Nanobody binding to a MOSC domain-containing protein

How does a binder grip a surface where small nonpolar side chains, exposed backbone and charges of both signs lie side by side? Each polar group it covers gives up water and may need a new partner, while nonpolar groups pack well only if their shapes match. This is the problem posed by our target, a MOSC domain-containing protein from Neisseriales. Nothing here has been measured: all structures and effects on binding are computed.

Target sequence: MPMLTALYRYPVKSAHGDALAHCRVDARGLPDDRSWMVADPDGRFITGRECPQLVTVAATVDEAGLHVAAPGREPLTVSRAAFTEPHPAVVWRDGFEAWHGPHAADDWFSDFLDRPVRLMHTGDTRRRVSAFPDIPLSFADGFPLLLIGDASRRQLEHWVGRPLEMARFRPNLVIDGADAFAEDGWKRLRIGEVELELVRPCERCVFTTIDPDTGVRSADGEPLRTLARYRRGERGVLFGQNALVRRGGMLTVGSAVEVLKAA

Starting nanobody (VHH): EVQLVESGGGLVQPGGSLRLSCAASGSLSNYILKAWYRQAPGKGRELVAGIDNRGETPYADSVKGRFTISRDNAKNTLYLQMNSLRPEDTAVYYCAFFQENRRRYIPSIYWGQGTLVTVSS

Here is the predicted structure of the unmutated complex.
Amino acid sequence: MPMLTALYRYPVKSAHGDALAHCRVDARGLPDDRSWMVADPDGRFITGRECPQLVTVAATVDEAGLHVAAPGREPLTVSRAAFTEPHPAVVWRDGFEAWHGPHAADDWFSDFLDRPVRLMHTGDTRRRVSAFPDIPLSFADGFPLLLIGDASRRQLEHWVGRPLEMARFRPNLVIDGADAFAEDGWKRLRIGEVELELVRPCERCVFTTIDPDTGVRSADGEPLRTLARYRRGERGVLFGQNALVRRGGMLTVGSAVEVLKAA
Amino acid sequence: EVQLVESGGGLVQPGGSLRLSCAASGSLSNYILKAWYRQAPGKGRELVAGIDNRGETPYADSVKGRFTISRDNAKNTLYLQMNSLRPEDTAVYYCAFFQENRRRYIPSIYWGQGTLVTVSS
């Protein structure tokens, strides 16, 4: 029986992930996942490839709001309520209304990145998953959840020939106890009361070559180079499965994963 | 690497109470989750109750108001007080501790061997 072995949230897009023991999910995915984004003054997403040091920013959330920290800098806390000023935002080619306001947050990230930026919040997002227009979307690229099997990472690690961190792939859910790449055949899962639909393989890019602790790109282009050899699909290089929440509820690490439908 | 030993299971009548204990070989500190799970025959393992590193105590809906998780840090022991027991609570109960692994983003999970709880007349 496969098991949910890990949960991760990424409150700030492209920043370091936050490990969770349990989390309630709904159609938006994990609460506060990719709910903040560092943007240029025009509201355009600044990619982690462009500013790879963003992976070193630790981002967590609680009832007080967003907490960010980085080496050698004073930590910052900002409340969700402080983001009161509407502003256009752009993620890739997708334009929508988002929110900003806290100058302290803008200053913190501008100093960290050594360029003028703004911290933006999704608020009550009008963004939607392209192929599923009833599903709200955060600043995530295209889907509310990413699921990866740890056996898939172990197989990729074997092909690459050296240790390979799951954090490079930024999953929300990690499953173990299934064969490598078994998630590619799953269509519907139940985890406790939660039901997930796996809807699209995740396309991977050069961001996977960035060390999640240091922000340094690998000199040999791994793991993307190996993924391109073994995992090329119709739409690119594939690793992991994008998912929708079809029935919300509490996810807790250690819960059994039931495969309800497979290809 | 912690070792966990459950105790306190047994046969009890519906409406009765039991207190389960999970003795740990080391400190309860620095685990992202310390929890009780149960597995009924022919079913998957499910969360019953937990205490996370932020002090939150998630409970399964089926046990809310009847079960209480607690800990004694001085004795390195996690407890589950089970009141108003029902036949559907019959299961093997497991203690589990989840240790964060920051390099792989995958917790190390330490399981006890389990203690059987049977609720029947």
């Amino acid at each position: 029986m496969p098991m949910l072995t890990a949960l991760y949230r990424y409150p700030v897009k492209s920043a370091h992930g936050d490990a969770l023991a349990h989390c309630r999910v709904d159609a938006r995915g994990l609460p506060d996942d990719r709910s903040w984004m560092v943007a240029d003054p025009d509201g355009r997403f600044i990619t982690g490839r462009e500013c790879p040091q963003l992976v070193t920013v630790a981002a967590t959330v609680d009832e007080a709001g967003l907490h960010v920290a980085a080496p050698g800098r004073e930590p910052l806390t900002v409340s969700r309520a402080a983001f009161t000023e509407p502003h256009p935002a752009v993620v890739w080619r997708d334009g929508f209304e988002a929110w900003h306001g806290p100058h302290a947050a803008d200053d913190w990230f501008s100093d960290f990145l050594d360029r003028p930026v703004r911290l933006m919040h999704t608020g009550d997002t009008r963004r939607r998953v392209s192929a599923f227009p009833d599903i709200p979307l955060s600043f995530a690229d295209g889907f509310p959840l990413l699921l990866i099997g740890d056996a898939s990472r172990r197989q990729l690690e074997h092909w690459v020939g050296r240790p390979l961190e799951m954090a490079r792939f930024r999953p929300n859910l990690v499953i173990d106890g299934a064969d490598a790449f078994a998630e590619d055949g799953w269509k519907r899962l139940r985890i406790g009361e939660v039901e997930l639909e796996l809807v699209r393989p995740c396309e991977r890019c050069v961001f996977t070559t960035i060390d999640p602790d240091t922000g340094v790109r690998s000199a040999d282009g791994e793991p993307l180079r190996t993924l391109a050899r073994y995992r090329r699909g119709e739409r690119g290089v594939l690793f992991g499965q994008n998912a929708l929440v079809r029935r919300g509820g509490m996810l807790t690490v250690g819960s059994a994963v039931e495969v309800l439908k497979a290809a | 690497e912690v070792q966990l030993v459950e105790s306190g299971g047994g046969l009890v009548q519906p409406g009765g109470s039991l207190r389960l204990s999970c003795a740990a070989s080391g400190s309860l500190s620095n685990y992202i989750l310390k929890a009780w799970y149960r597995q009924a025959p022919g079913k998957g393992r499910e969360l019953v109750a937990g205490i996370d590193n932020r002090g939150e105590t998630p409970y399964a809906d089926s046990v809310k108001g009847r079960f209480t998780i607690s800990r004694d840090n001085a004795k390195n022991t996690l407890y589950l007080q089970m009141n108003s027991l029902r036949p559907e609570d019959t299961a093997v109960y497991y203690c589990a501790f989840f240790q964060e692994n920051r390099r792989r983003y995958i917790p190390s999970i330490y399981w006890g061997q389990g203690t059987l709880v049977t609720v029947s007349s």

Residues are numbered sequentially along each chain, not by an antibody scheme. Each candidate is built from and compared with the template, the best design so far. Replacements are always in the binder.

(1) Ile32Leu in CDR1 with Pro107Val in CDR3 is predicted to weaken binding. Ile32 lies against target Ala19, Leu20 and Ala21, whereas leucine misses Ala19. Val107 meets target Ala6 instead of Thr5, and the neighboring Ile106 loses target Asp150. Either replacement could be responsible, and neither is kept.

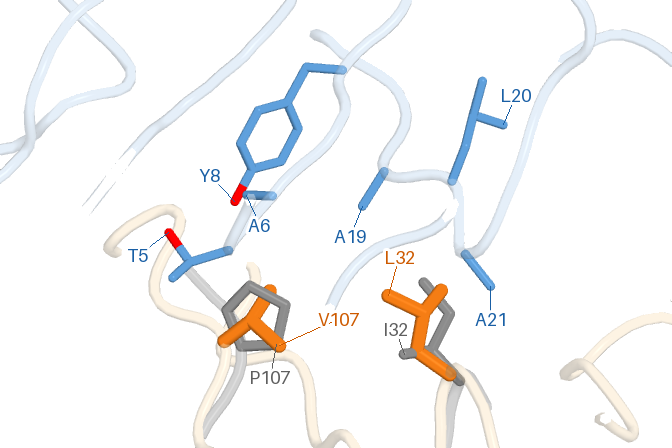
Ile32Leu and Pro107Val near target Thr5, Ala6 and Ala19 to Ala21, with old side chains gray, new ones orange and target residues blue. Here and below, any dashes link polar atoms that lie close in one sampled model; the discussion ignores those that don't recur across predictions.

(2) Ile32Leu with Pro58Val in CDR2 leaves predicted affinity about the same. Leu32 again misses target Ala19, while valine takes over proline's contact with target His22. The binder's Tyr37 shifts its hydrogen bond from the backbone of target Val253 to that of Gly254. The template stays.

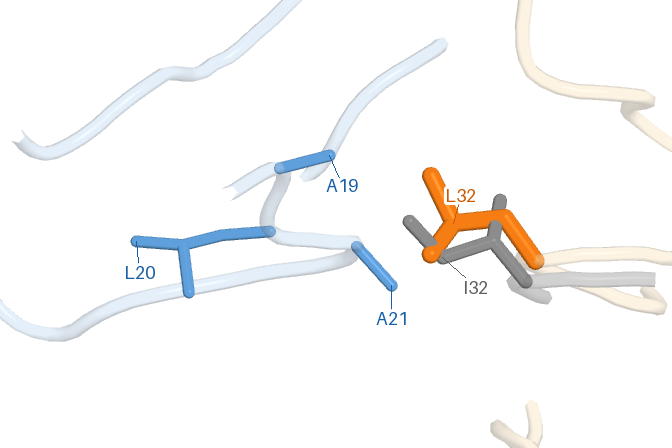
Ile32Leu beside target Ala19, Leu20 and Ala21.

(3) Arg54Tyr in CDR2 with Arg104Ile in CDR3 is computed to be strongly unfavorable. Arg54 forms a salt bridge with target Asp18, and Arg104 with target Glu157, although each also sits near a target arginine. Uncharged side chains forfeit both bridges, a plausible cost, but the candidate cannot be placed reliably on the target.

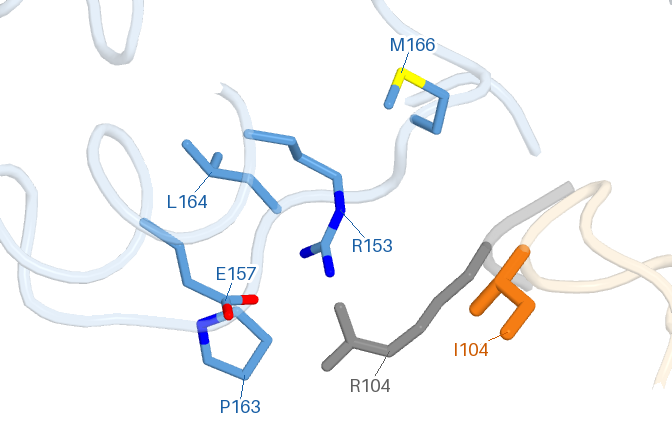
Arg104Ile near target Arg153, Glu157 and Met166.

(4) Pro58Val alone comes out behind in the prediction. Proline rests against target His22, and with valine the binding arrangement is uncertain. Since the same replacement does no net harm alongside Leu32, its cost appears to depend on context.

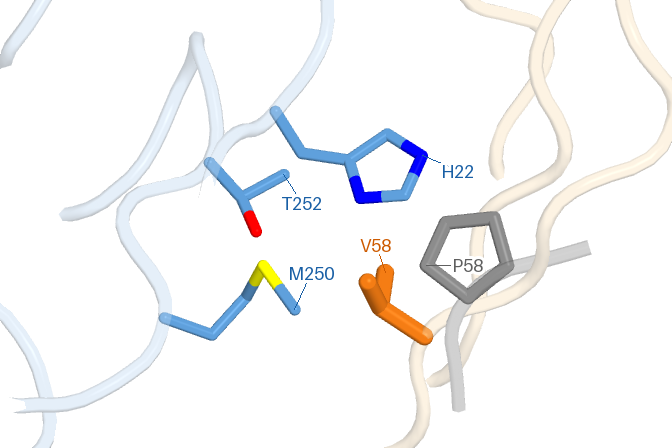
Pro58Val near target His22, Met250 and Thr252.

(5) With Glu56Asp in CDR2, predicted affinity decreases. Glutamate lies against target His22. Aspartate keeps the charge but is one methylene shorter, so it may fall short of the ring, though the modelled complex is too uncertain to confirm this.

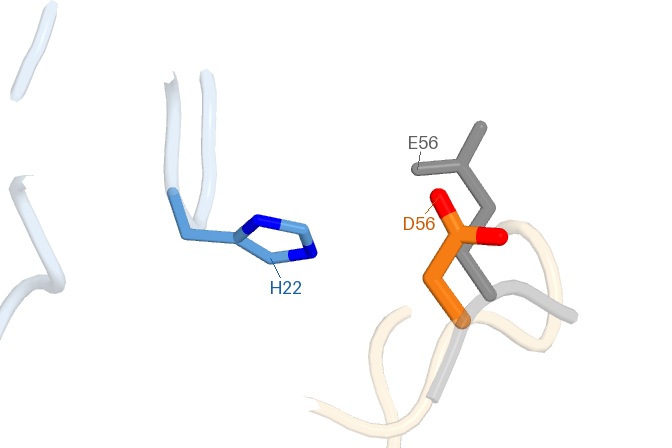
Glu56Asp beside target His22.

(6) Arg104Leu is predicted to be harmful. Leucine relieves the repulsion from target Arg153 but gives up the salt bridge to target Glu157. No dependable structure emerges to show what it might touch instead.

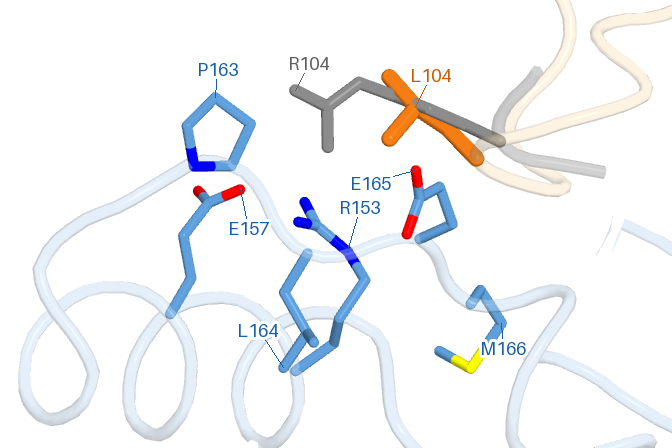
Arg104Leu near target Arg153, Glu157 and Pro163 to Met166.

(7) Arg54Lys is computed to be unfavorable, and its position on the target is poorly defined. Lysine keeps the positive charge, so the bridge to target Asp18 may depend on arginine's reach and its flat, multiply hydrogen-bonding guanidinium group.

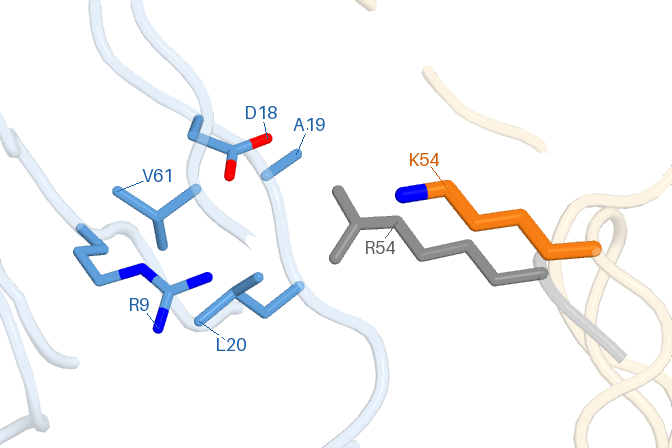
Arg54Lys near target Arg9 and Asp18.

(8) Ile106Glu in CDR3 is predicted to weaken binding greatly. Isoleucine sits against target Asp150 and Val174. Glutamate would put a carboxylate beside another acid and a nonpolar side chain. That is a likely explanation, although no trustworthy complex is obtained.

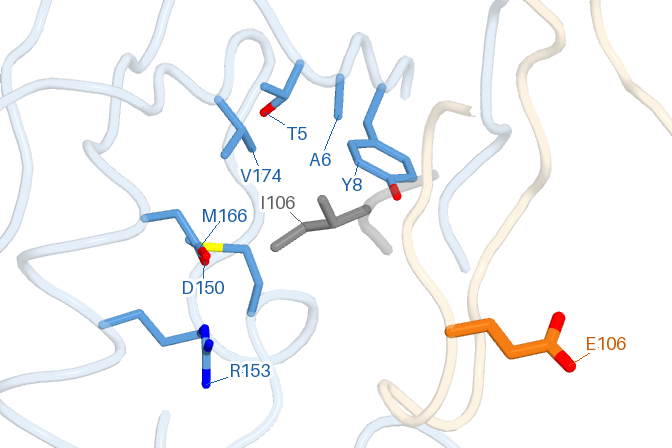
Ile106Glu laid onto the template's pose, near target Asp150, Arg153, Met166 and Val174.

(9) Arg104Asn falls far behind in the prediction. Asparagine is short and neutral, so it cannot replace the salt bridge to target Glu157, and it offers less nonpolar surface than leucine. Its actual contacts remain unresolved.

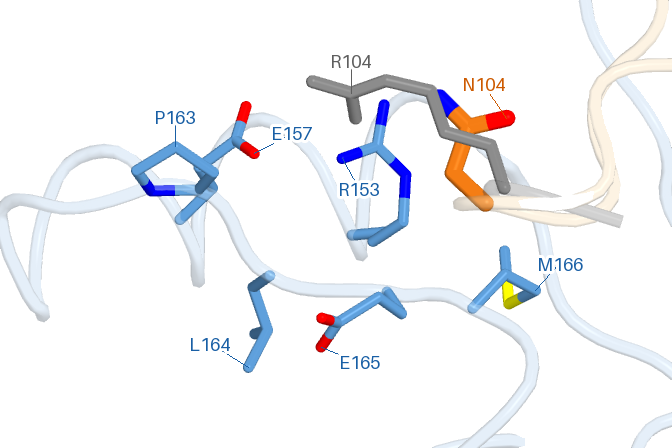
Arg104Asn near target Arg153, Glu157 and Met166.

(10) Leu33Phe in CDR1 with Arg104Leu is predicted to strengthen binding. Leu33 touches only target Ala21, whereas the larger ring also reaches Thr252 and Val253. Leu104 trades the salt bridge for a backbone-to-backbone hydrogen bond with target Met166. Next to it, Tyr105 gains a hydrogen bond to target Asp213, while in CDR1 Ile32 loses most of its packing. Because Arg104Leu alone is unfavorable, Phe33 appears necessary for the gain. Both replacements enter the template.

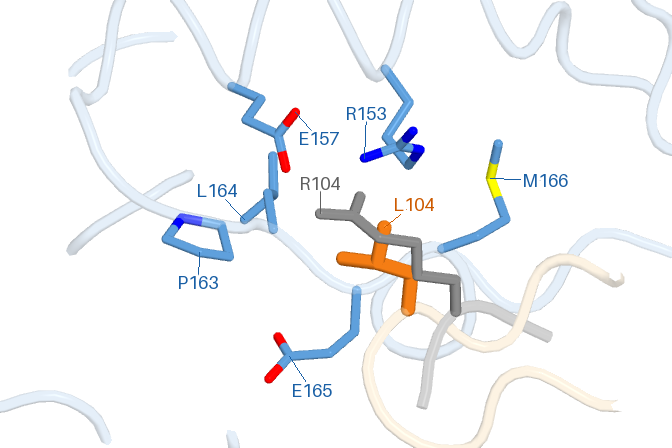
Arg104Leu near target Arg153, Glu157 and Pro163 to Met166.

(11) With Ile32Leu on this template, predicted affinity increases. Ile32 now only grazes target Ala21, while leucine, branching one carbon farther out, covers Ala19, Leu20 and Ala21. The same replacement loses a contact on the starting template, so the better isomer seems to depend on how the loop is seated. Leu32 is carried forward.

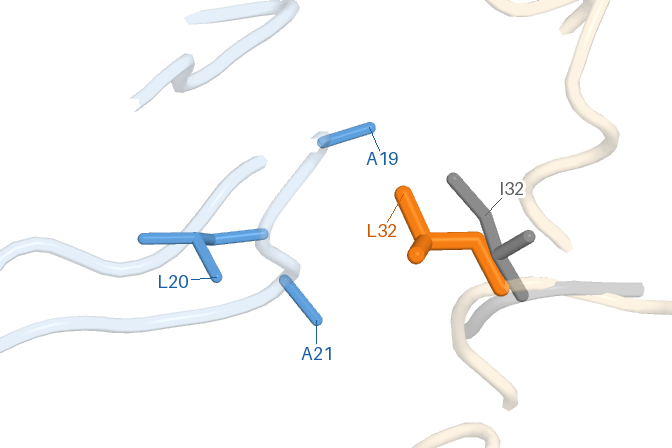
Ile32Leu beside target Ala19, Leu20 and Ala21.

(12) Phe33Ile with Tyr105Leu in CDR3 is predicted to be very harmful. Ile33 no longer reaches target Thr252. Leu105, lacking a hydroxyl, loses the hydrogen bond to target Asp213 and settles toward Pro171 and Val174. The hydrogen bonds from binder Tyr37 and Leu104 to the target backbone also vanish. The damage cannot be divided between the two replacements.

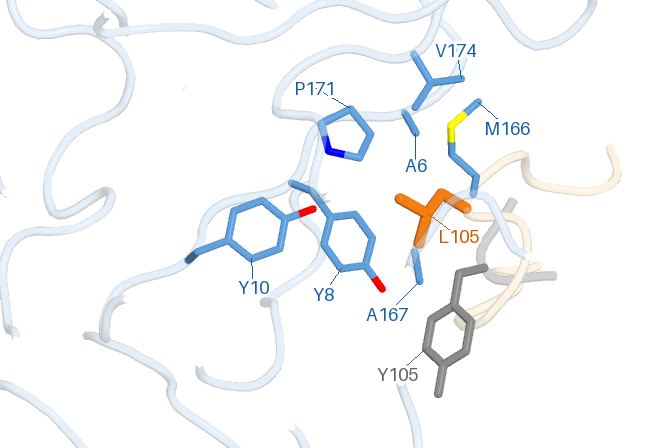
Tyr105Leu near target Tyr8, Met166, Ala167, Pro171 and Val174.

(13) Pro107Val alone sharply decreases predicted affinity. Both side chains touch target Ala6, but the adjacent Ile106 slips off target Asp150 and Met166 and meets Arg153. Proline restricts the backbone, so its role is probably to hold this part of CDR3 in shape.

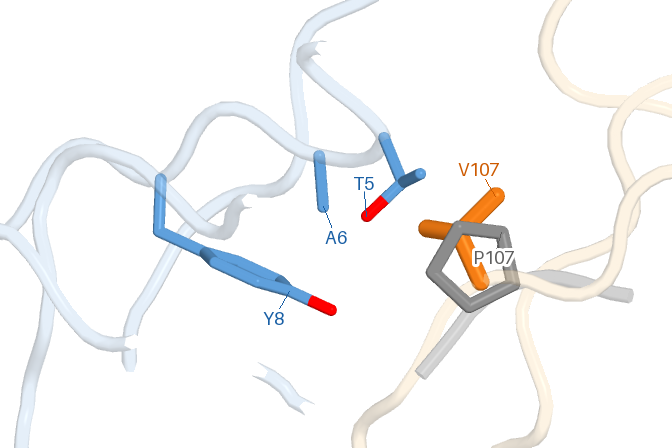
Pro107Val near target Thr5, Ala6 and Tyr8.

(14) Tyr31Met in CDR1 comes out ahead in the prediction. Neither side chain makes a lasting contact with the target. Binder Glu56 gains a hydrogen bond to target His22, but the contacts do not reveal how position 31 would cause this. Met31 joins the template.

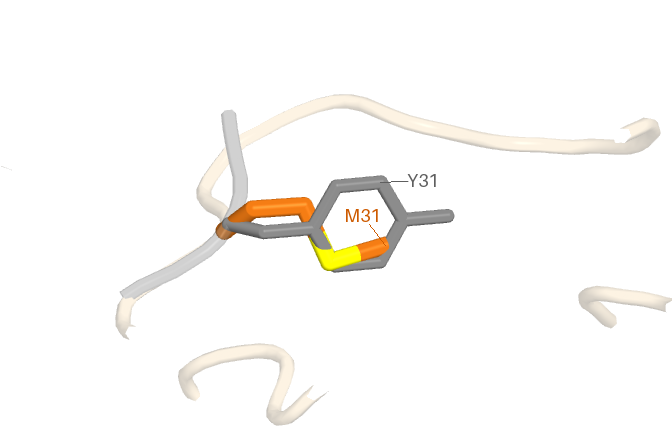
Tyr31Met, with no target residue close enough to be drawn.

(15) Ile109His in CDR3 is predicted to be harmless, with no clear gain. Histidine keeps the contact with target Thr5 and adds Met3, while Glu56 loses its hydrogen bond to target His22. Extra contact need not improve a design, and Ile109 stays.

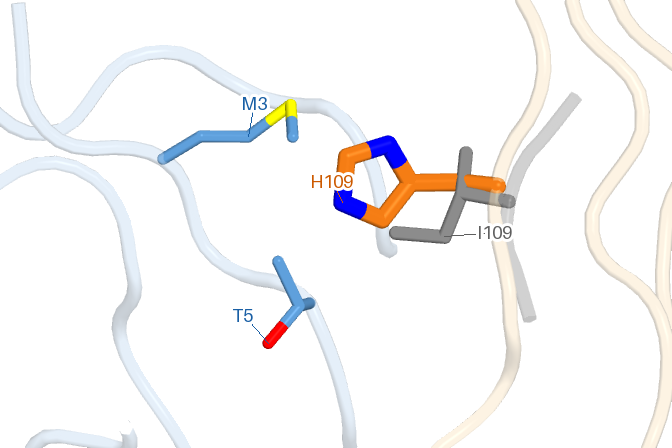
Ile109His beside target Met3 and Thr5.

(16) Phe33Leu is computed to be highly unfavorable. Like isoleucine before it, leucine touches target Ala21 and Val253 but misses Thr252. This single replacement isolates the contribution of Phe33 and suggests that the ring is needed to span all three residues.

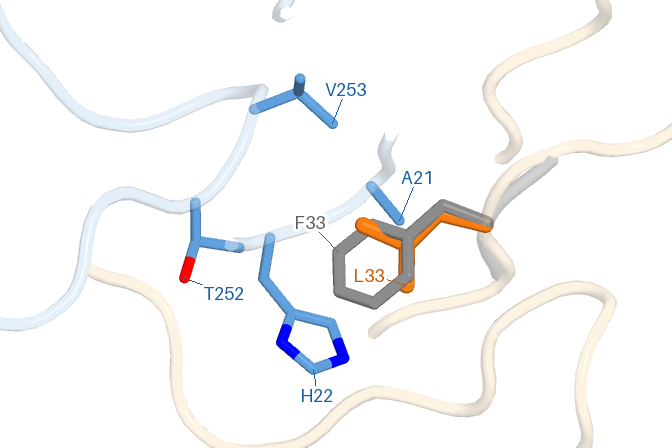
Phe33Leu near target Ala21, His22, Thr252 and Val253.

(17) Leu104Thr makes little difference to predicted affinity. Threonine gives up packing against target Pro163 but retains the backbone hydrogen bond with Met166 and adds one with Ala167. Nearby, binder Arg103 gains a salt bridge to target Glu165, while Tyr105 loses its backbone bond to target Tyr8. Gains and losses seem to cancel, and Leu104 remains.

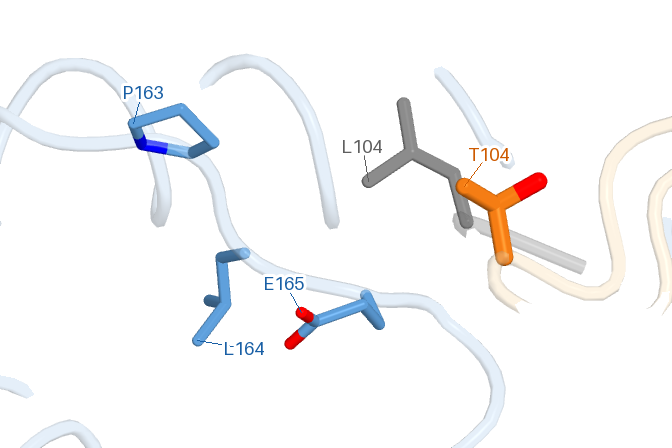
Leu104Thr near target Pro163, Leu164 and Glu165.

The best design is candidate 14, carrying Tyr31Met, Ile32Leu, Leu33Phe and Arg104Leu. It comes out far ahead of the starting nanobody in the prediction, and its interface is modelled with confidence.

Final sequence: EVQLVESGGGLVQPGGSLRLSCAASGSLSNMLFKAWYRQAPGKGRELVAGIDNRGETPYADSVKGRFTISRDNAKNTLYLQMNSLRPEDTAVYYCAFFQENRRLYIPSIYWGQGTLVTVSS

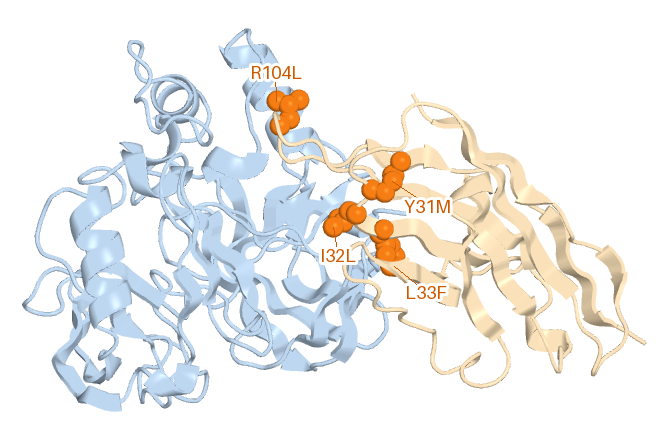
The final complex, with the target pale blue, the binder pale orange and side chains that differ from the start as orange spheres.

What does this target want from a binder? In CDR1, the predictions favor an aromatic ring at position 33 spanning target Ala21, Thr252 and Val253, with leucine beside it at 32 covering Ala19 to Ala21. Methionine at 31 is favored for reasons that remain unclear. In CDR2, they favor arginine at 54 for target Asp18, and glutamate at 56 and proline at 58 against His22. Binder Tyr37 and Phe98, both untested, meet target Val253 and Gly254.

In CDR3, the predictions favor nonpolar Ile106, rigid Pro107 and probably Tyr105, which hydrogen-bonds to target Asp213. With Phe33 present, position 104 pairs its backbone with target Met166 and accepts leucine or threonine, while 109 accepts isoleucine or histidine. The predictions argue against a smaller aliphatic side chain at 33, lysine at 54, aspartate at 56, an acid at 106, valine at 107, and removing Arg104 without the support of Phe33.